Engineer: The target is a bacterial SMP-30/Gluconolactonase/LRE-like region domain-containing protein: MAFFELKRERNTFQLVPWGTPVKVGKDPFTGQFTPDGRFYLTSNWGRNFGKDVKTVEQRLPTERGTVTAIQLTDSQHQVISTAISDISPESLAISPDGALVVTVNMRGTAFVPTSPRFTREASLSLLSLDRVGHLTKVGDYPFEGILPESAAFDASAIAWPLPFTIILRLNQKAGSNFGKGFVNHNLHYGA

The starting design is a 63-residue minibinder: MSDVLLRIGVADHYDDSLNDFKVNISVRLESGEPTEKDREEIEKVLEELKEKVKEYLREKKKS

Computed backbone of the complex, before any changes:
Amino acid sequence: MAFFELKRERNTFQLVPWGTPVKVGKDPFTGQFTPDGRFYLTSNWGRNFGKDVKTVEQRLPTERGTVTAIQLTDSQHQVISTAISDISPESLAISPDGALVVTVNMRGTAFVPTSPRFTREASLSLLSLDRVGHLTKVGDYPFEGILPESAAFDASAIAWPLPFTIILRLNQKAGSNFGKGFVNHNLHYGA
Amino acid sequence: MSDVLLRIGVADHYDDSLNDFKVNISVRLESGEPTEKDREEIEKVLEELKEKVKEYLREKKKS
Repeated sequence: MAFFELKRERNTFQLVPWGTPVKVGKDPFTGQFTPDGRFYLTSNWGRNFGKDVKTVEQRLPTERGTVTAIQLTDSQHQVISTAISDISPESLAISPDGALVVTVNMRGTAFVPTSPRFTREASLSLLSLDRVGHLTKVGDYPFEGILPESAAFDASAIAWPLPFTIILRLNQKAGSNFGKGFVNHNLHYGA
Repeated sequence: MSDVLLRIGVADHYDDSLNDFKVNISVRLESGEPTEKDREEIEKVLEELKEKVKEYLREKKKS
């Protein structure tokens, strides 16, 4: 992971390095800053890109991926926690208060339908993030959906265990060259 | 005296469907609201960063 700052200088912008790069988990696909800017979270998909791995299916992981929390500082960022997520976590979302983290896990939906590893079931993993940056796995919540695109917390979401809603974006035409349509699917958590 | 507008995280990975590297950029607004003109210029800077990172990764893979 590499970090930068974009600085305004009169009528132009300057892009400058911010600290040194940080090594995280295997195959980091995406990441997000926490709302307060103290942490950066990555979803680590865990694909295998070794020279002896020939096919897309061989690259797809069999073990659960991870989430890494990086503590951000003025110059030296550091990994402070890593937690297990689920199979093939591609997308990540953080609650407005920064206390909840969701990964969107493709599971077996990333395989072609003829594969013995294919499933129609994906999942969300819920994790908590404490004030010092420690991640704790709360659970996995399966749902039926192929190649889930993303998730977002509803704007009213607050710290768990209070009720909150996840807005799940599914590709309406998964497997189509015209897969531009998305369907929002609300998932409800809490008491 | 900091004029930091954005903080930026850069992740990269090889994308099998593209047979190429994909660069994901995350941003957090640190100060001020950008104007519409600023947003256009910022998008240019970020797209240039993506391309430079991809070029670096392609050259590194060849060696």

Where do they meet?

Analyst: The binder's first strand pairs with the target's N-terminal strand, backbone to backbone at target A2, F4, L6 and R8. Its second strand lies over the target's F29 to Y40 region, its helix covers target F4, L6, F13 and L15, and a loop reaches target R59. Every structure and effect here is a computed prediction, not a measurement. Each mutant is compared with the template, the best design so far.

Engineer: What about L to Y at positions 5 and 6, I to Q at 8 and I to L at 42?

Analyst: The predicted effect is strongly negative. The original residues lie against target F4, L6 and F13, whereas the mutant has no reliable placement. Added bulk and polarity may disrupt this hydrophobic patch, but no mutation can be singled out.

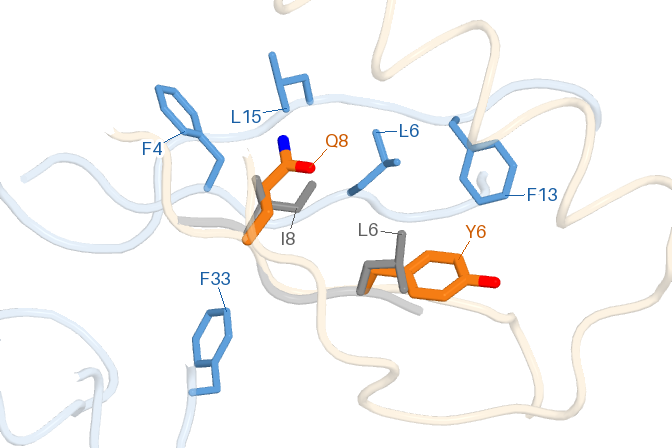
The I to Q mutation at 8 and L to Y at 6 appear near target F4, L6 and F13, with old side chains gray, new ones orange and target residues blue. Dashes in these pictures mark polar contacts in a single prediction; some don't hold up in repeat predictions, and the text doesn't count them.

Engineer: And S to T at position 26?

Analyst: It is predicted to be tolerated, without gain. Threonine keeps a hydroxyl and the hydrogen bond to target Y40, but loses serine's bond to the target G31 backbone and its packing on target F33 and Y40. The template stays.

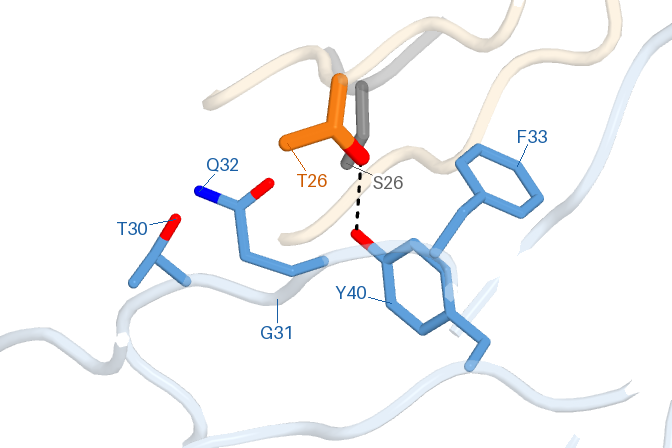
Position 26, S to T, is shown with target G31, F33 and Y40.

Engineer: What happens with H to I at 13, Y to P at 14, D to P at 16 and N to H at 24?

Analyst: Predicted affinity decreases. Positions 13 and 14 still touch target F29 and F49, respectively, but the hydrogen bond from 14 to target R47 and the salt bridge from 16 to target R59 disappear. Position 24 switches its hydrogen bond from the target's F29 backbone to G31. Their separate effects are unresolved.

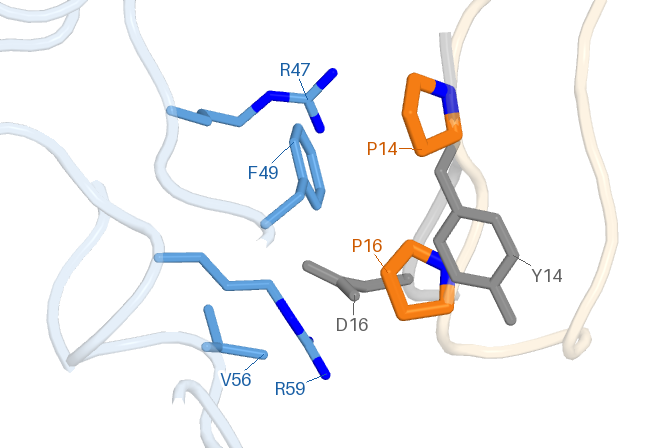
The mutations Y to P at 14 and D to P at 16 are drawn with target R47, F49, V56 and R59.

Engineer: How about D to M at position 38?

Analyst: Predicted affinity is essentially unchanged. Methionine still rests on target F13 but cannot form aspartate's salt bridge with target R8, which binder L5 now touches. That bridge appears dispensable.

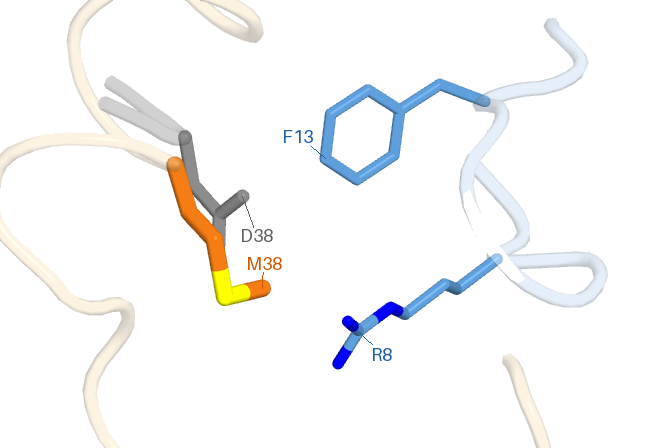
Target R8 and F13 accompany the D to M mutation at 38.

Engineer: Take V to A at 10, R to N at 28 and L to I at 49.

Analyst: Together they are predicted to destabilize the complex greatly. Positions 10 and 49 both lose their packing on target F4. Asparagine 28 still touches target F33 but lacks arginine's reach to target P35, D36 and G37. Either loss could matter.

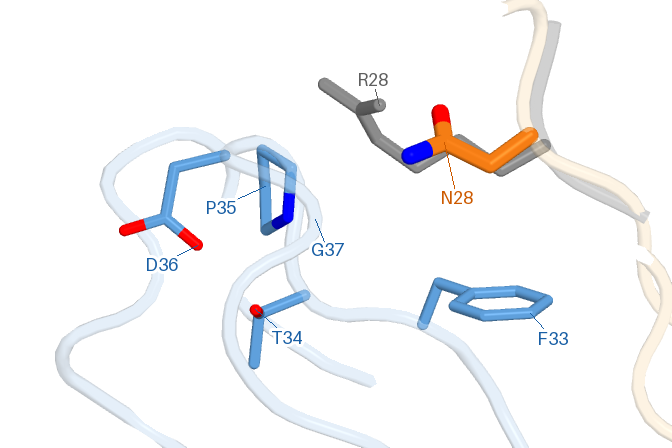
Position 28, R to N, is shown beside target F33 through G37.

Engineer: What of I to V at 8, A to V at 11, Y to E at 14 and D to N at 38?

Analyst: Predicted affinity is lower. Valine 8 retains target F4, and valine 11 adds contacts with target P28, F29 and Y40. However, position 14 loses its bond to target R47, and 38 its salt bridge. A charged glutamate against target F49 is one possible cost.

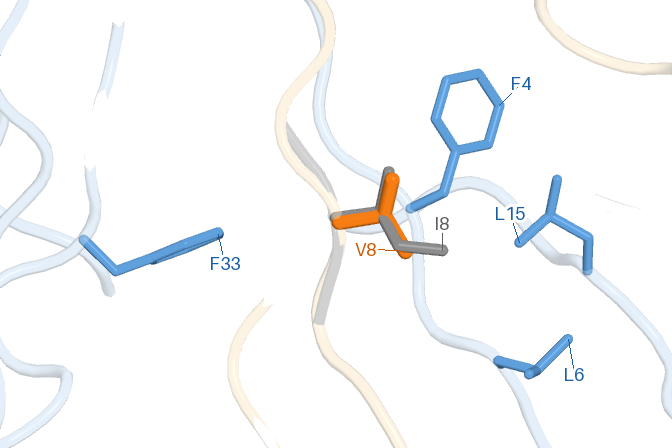
The I to V mutation at 8 appears with target F4, L6, L15 and F33.

Engineer: And V to E at position 4?

Analyst: The predicted effect is neutral. Like valine, glutamate lies against target E5 and K7. Repulsion from the former may be offset by the positive charge of the latter.

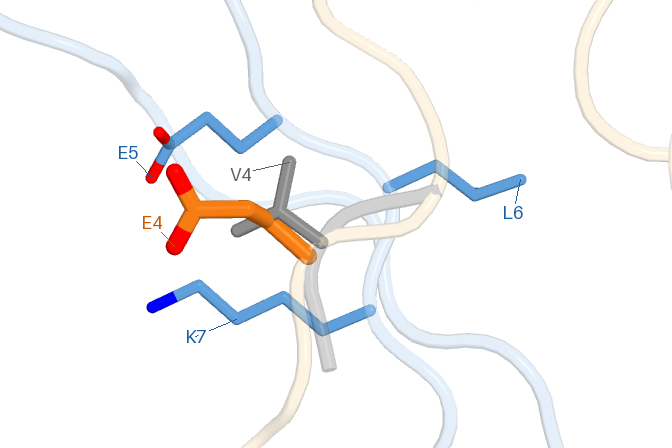
Position 4, V to E, is drawn with target E5, L6 and K7.

Engineer: What does Y to S at position 14 do?

Analyst: It is predicted to be severely damaging. Tyrosine packs against target F49 and hydrogen bonds through its backbone to target R47. Serine loses that bond and only grazes F49, while binder D16 loses contact with target V56. A small polar side chain probably covers the aromatic ring poorly.

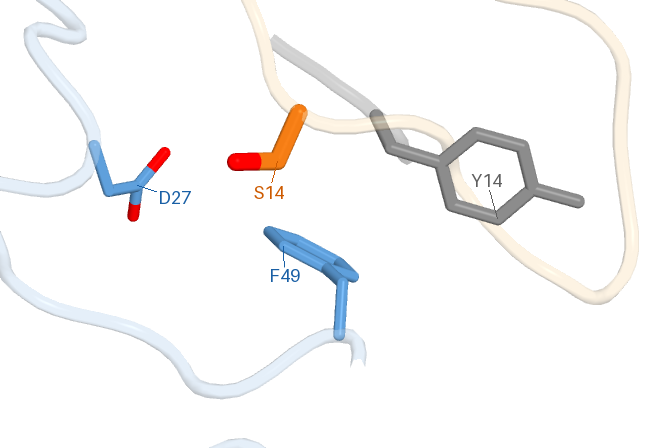
The Y to S mutation at 14 is shown near target D27 and F49, with the old binder superimposed on the new pose.

Engineer: Consider L to V at 6, G to S at 9 and V to L at 10.

Analyst: Predicted affinity holds about level. Valine 6 keeps its backbone pairing but loses side-chain contact with target L6. Serine 9, where glycine makes little contact, fits against target F3 and F33 and hydrogen bonds to target Y40. Leucine 10 still covers target F4. Gains and losses may cancel.

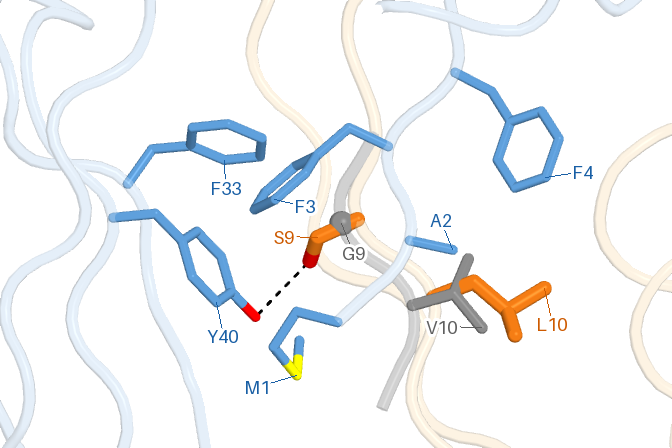
The mutations G to S at 9 and V to L at 10 appear with target F3, F4, F33 and Y40.

Engineer: What about I to F at 8, V to G at 10 and D to N at 16?

Analyst: Predicted affinity decreases sharply. Phenylalanine 8 extends beyond target F4 to L6 and L15, but glycine 10 has no side chain to cover F4, and asparagine 16 largely loses target V56 and R59. Glycine may also loosen the strand, though its role is not isolated.

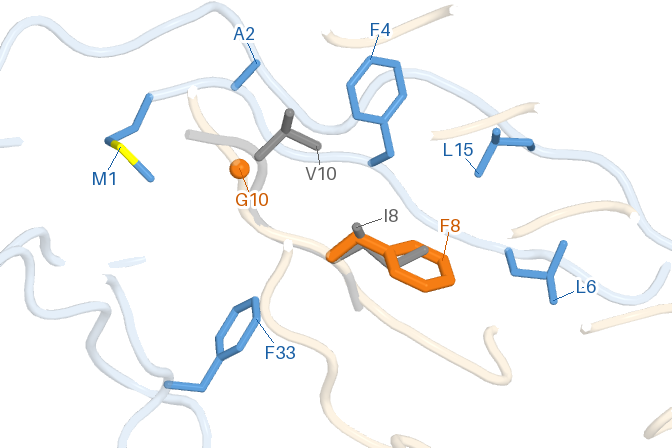
Target F4, L6 and L15 are drawn with I to F at 8 and V to G at 10.

Engineer: And Y to P at position 14 alone?

Analyst: The predicted effect is positive, and this becomes the template. Proline keeps the contact with target F49, although the bond to target R47 goes. Binder L18 now packs against target F49 and R59, and binder D16 trades its salt bridge with R59 for a backbone hydrogen bond. Proline's nonpolar ring may cover F49 while shaping the loop, as serine cannot. The earlier loss involving this proline therefore seems to arise from its companions or their combination.

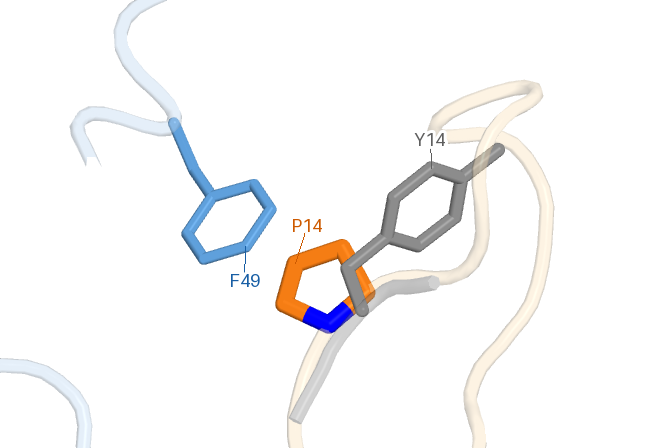
Position 14, Y to P, is shown against target F49.

Engineer: How does I to E at position 42 fare?

Analyst: The predicted effect is severely negative. Isoleucine sits on target L6 and F13, whereas with glutamate no dependable binding arrangement emerges. Burying a charge among these hydrophobic residues is probably costly.

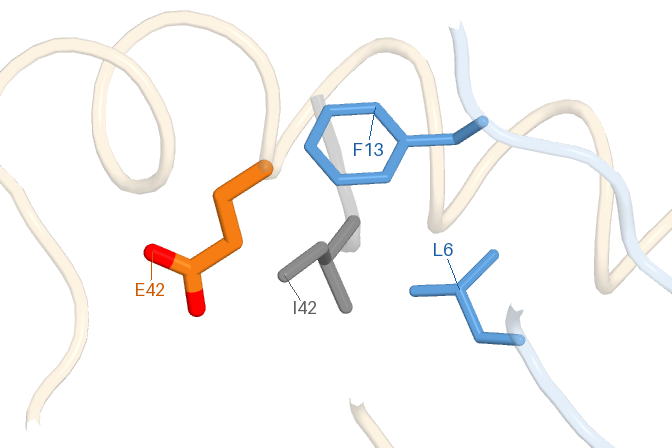
The I to E mutation at 42 appears with target L6 and F13.

Engineer: Take M to L at 1, V to I at 4 and A to F at 11.

Analyst: This mutant is predicted to be advantageous and replaces the template. Alanine 11 touches only target M1, while phenylalanine also spreads across target P28 through G31. Position 4 moves from target E5 and K7 to R8 and F13, pairing with the R8 backbone, while binder L5 takes over E5 and K7. Position 1 has no consistent contact either way. The added nonpolar packing plausibly helps, but the credit cannot be divided.

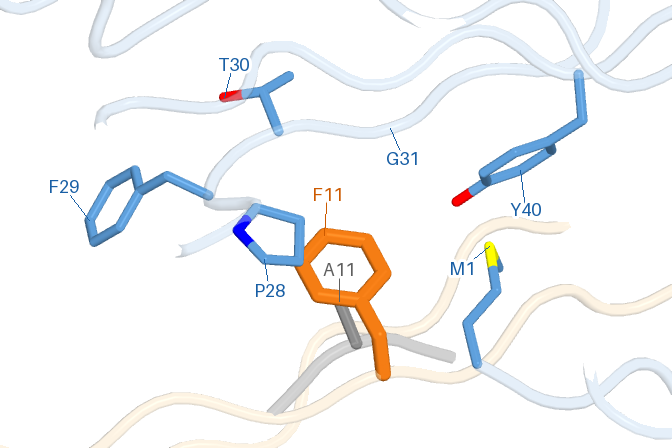
Position 11, A to F, is drawn with target M1 and P28 through G31.

Engineer: What about R to Q at 7, G to E at 9, R to P at 28 and D to N at 38?

Analyst: Predicted affinity is much lower, and the mutant's placement is uncertain. In the template, binder R7 forms a salt bridge with target E5 and lies on target W18 and F33, while binder R28 hydrogen bonds to the target P35 backbone. Losing these arginines, crowding position 9 or putting proline in a strand could each contribute.

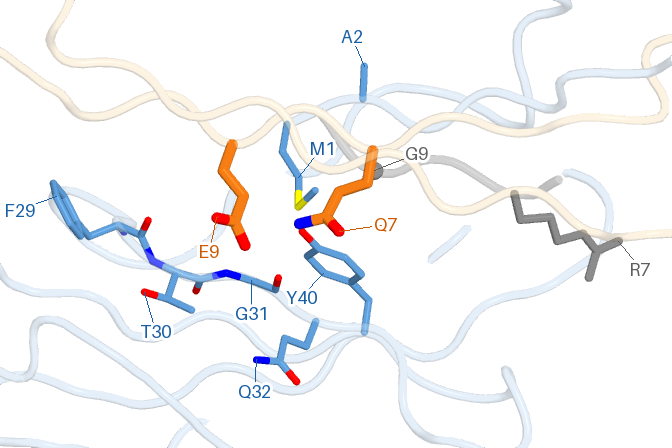
The mutations R to Q at 7 and G to E at 9 appear near target M1, A2 and Y40, with the mutant superimposed on the template's pose.

Engineer: And L to F at 1, S to G at 26, D to N at 38 and L to Y at 49?

Analyst: They are predicted to destabilize the complex substantially. The binder shifts, and binder L18 leaves target F49. Glycine 26 lacks the hydroxyl that serine and threonine offer target Y40. Tyrosine 49 adds contacts with target L6 and F13, asparagine 38 bonds to target R8, and position 1 remains unengaged. The missing hydroxyl or the bulkier tyrosine might be responsible.

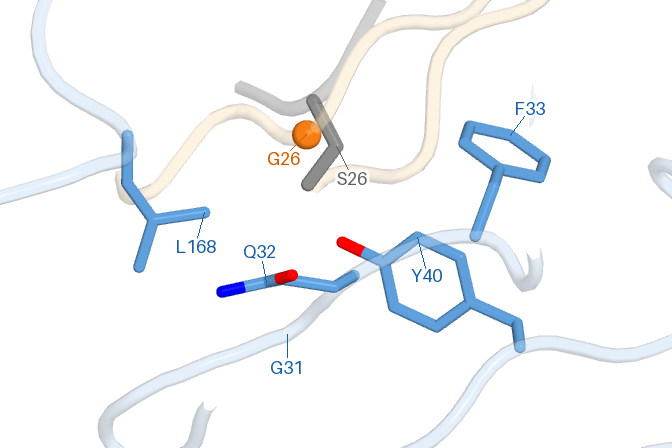
Position 26, S to G, is shown with target G31, F33 and Y40.

Engineer: What happens with R to M at 7, F to W at 11, H to Y at 13 and V to M at 45?

Analyst: The combination is predicted to be highly damaging, leaving no trustworthy pose. Methionine cannot replace binder R7's salt bridge with target E5. Larger side chains may also crowd target F29, which 11 and 13 touch in the template, or target L6 beneath 45. The cause remains open.

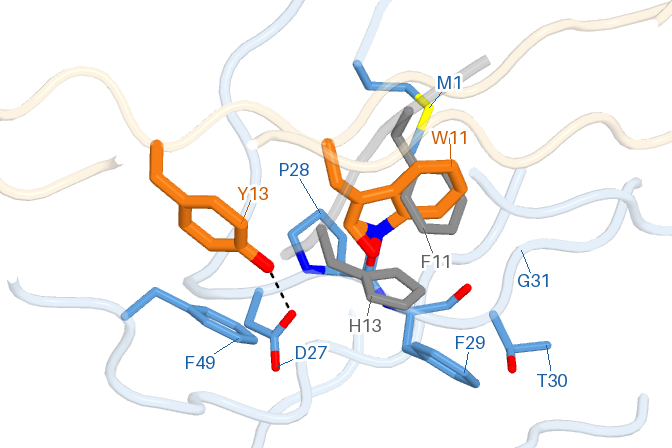
The mutations F to W at 11 and H to Y at 13 are drawn with target M1, P28 and F29.

Engineer: How about L to K at position 5?

Analyst: It is predicted to be tolerated, and the template stays. Lysine preserves leucine's packing on target E5 and K7 and adds a salt bridge to E5. The nearby positive K7 may cancel the benefit.

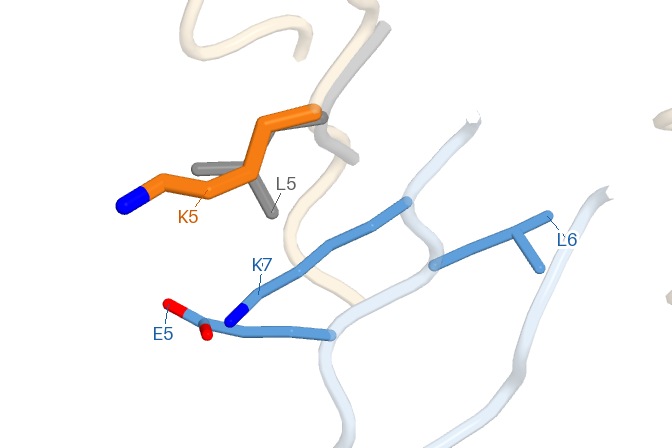
Position 5, L to K, appears with target E5, L6 and K7.

Engineer: And S to P at 2, L to K at 5, K to R at 44 and V to I at 45?

Analyst: Predicted affinity increases, making this the template. Serine 2 only brushes target R8, whereas proline rests on target K7, and binder L1 gains a backbone hydrogen bond to target E9. Isoleucine 45 extends valine's coverage from target L6 to F13. Lysine 5 again pairs with target E5, and position 44 makes no lasting contact. Since lysine alone is neutral, the gain probably needs one or more of the others.

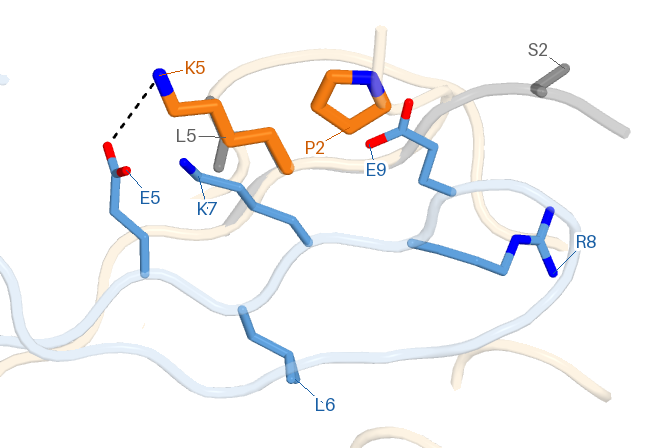
The mutations S to P at 2 and L to K at 5 are shown beside target E5 through E9.

Engineer: Which design is best overall?

Analyst: That one, with a confidently modelled interface and predicted affinity far higher than at the start. It carries L1, P2, I4, K5, F11, P14, R44 and I45: LPDIKLRIGVFDHPDDSLNDFKVNISVRLESGEPTEKDREEIERILEELKEKVKEYLREKKKS

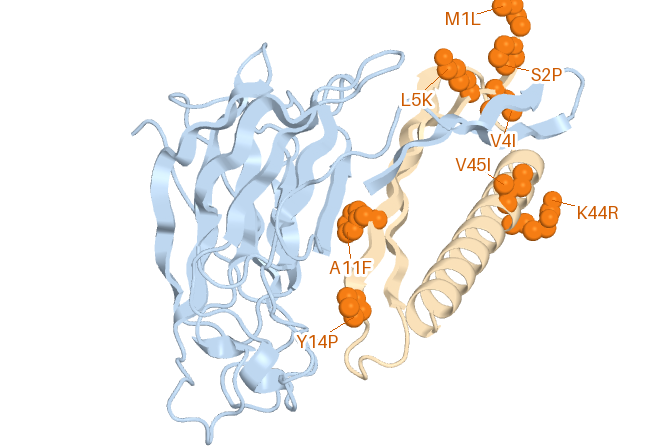
The final complex shows the target in pale blue, the binder in pale orange and side chains differing from the start as orange spheres.

Engineer: What does this target want from a binder?

Analyst: The predictions favor a strand paired with the target's N-terminal strand, with hydrophobic binder residues at 4, 6, 8, 10, 42, 45 and 49 covering target F4, L6, F13 and L15. They favor proline at 14 against target F49 and a small hydroxyl residue at 26 near target Y40. Phenylalanine at 11 and arginines at 7 and 28 belong to the best design, though their support comes from combined mutations. Changing a salt bridge at 5 or 38 has little predicted effect. The clearest things to avoid are a negative charge at 42 and serine at 14 and, less certainly, alanine or glycine at 10 and glycine at 26.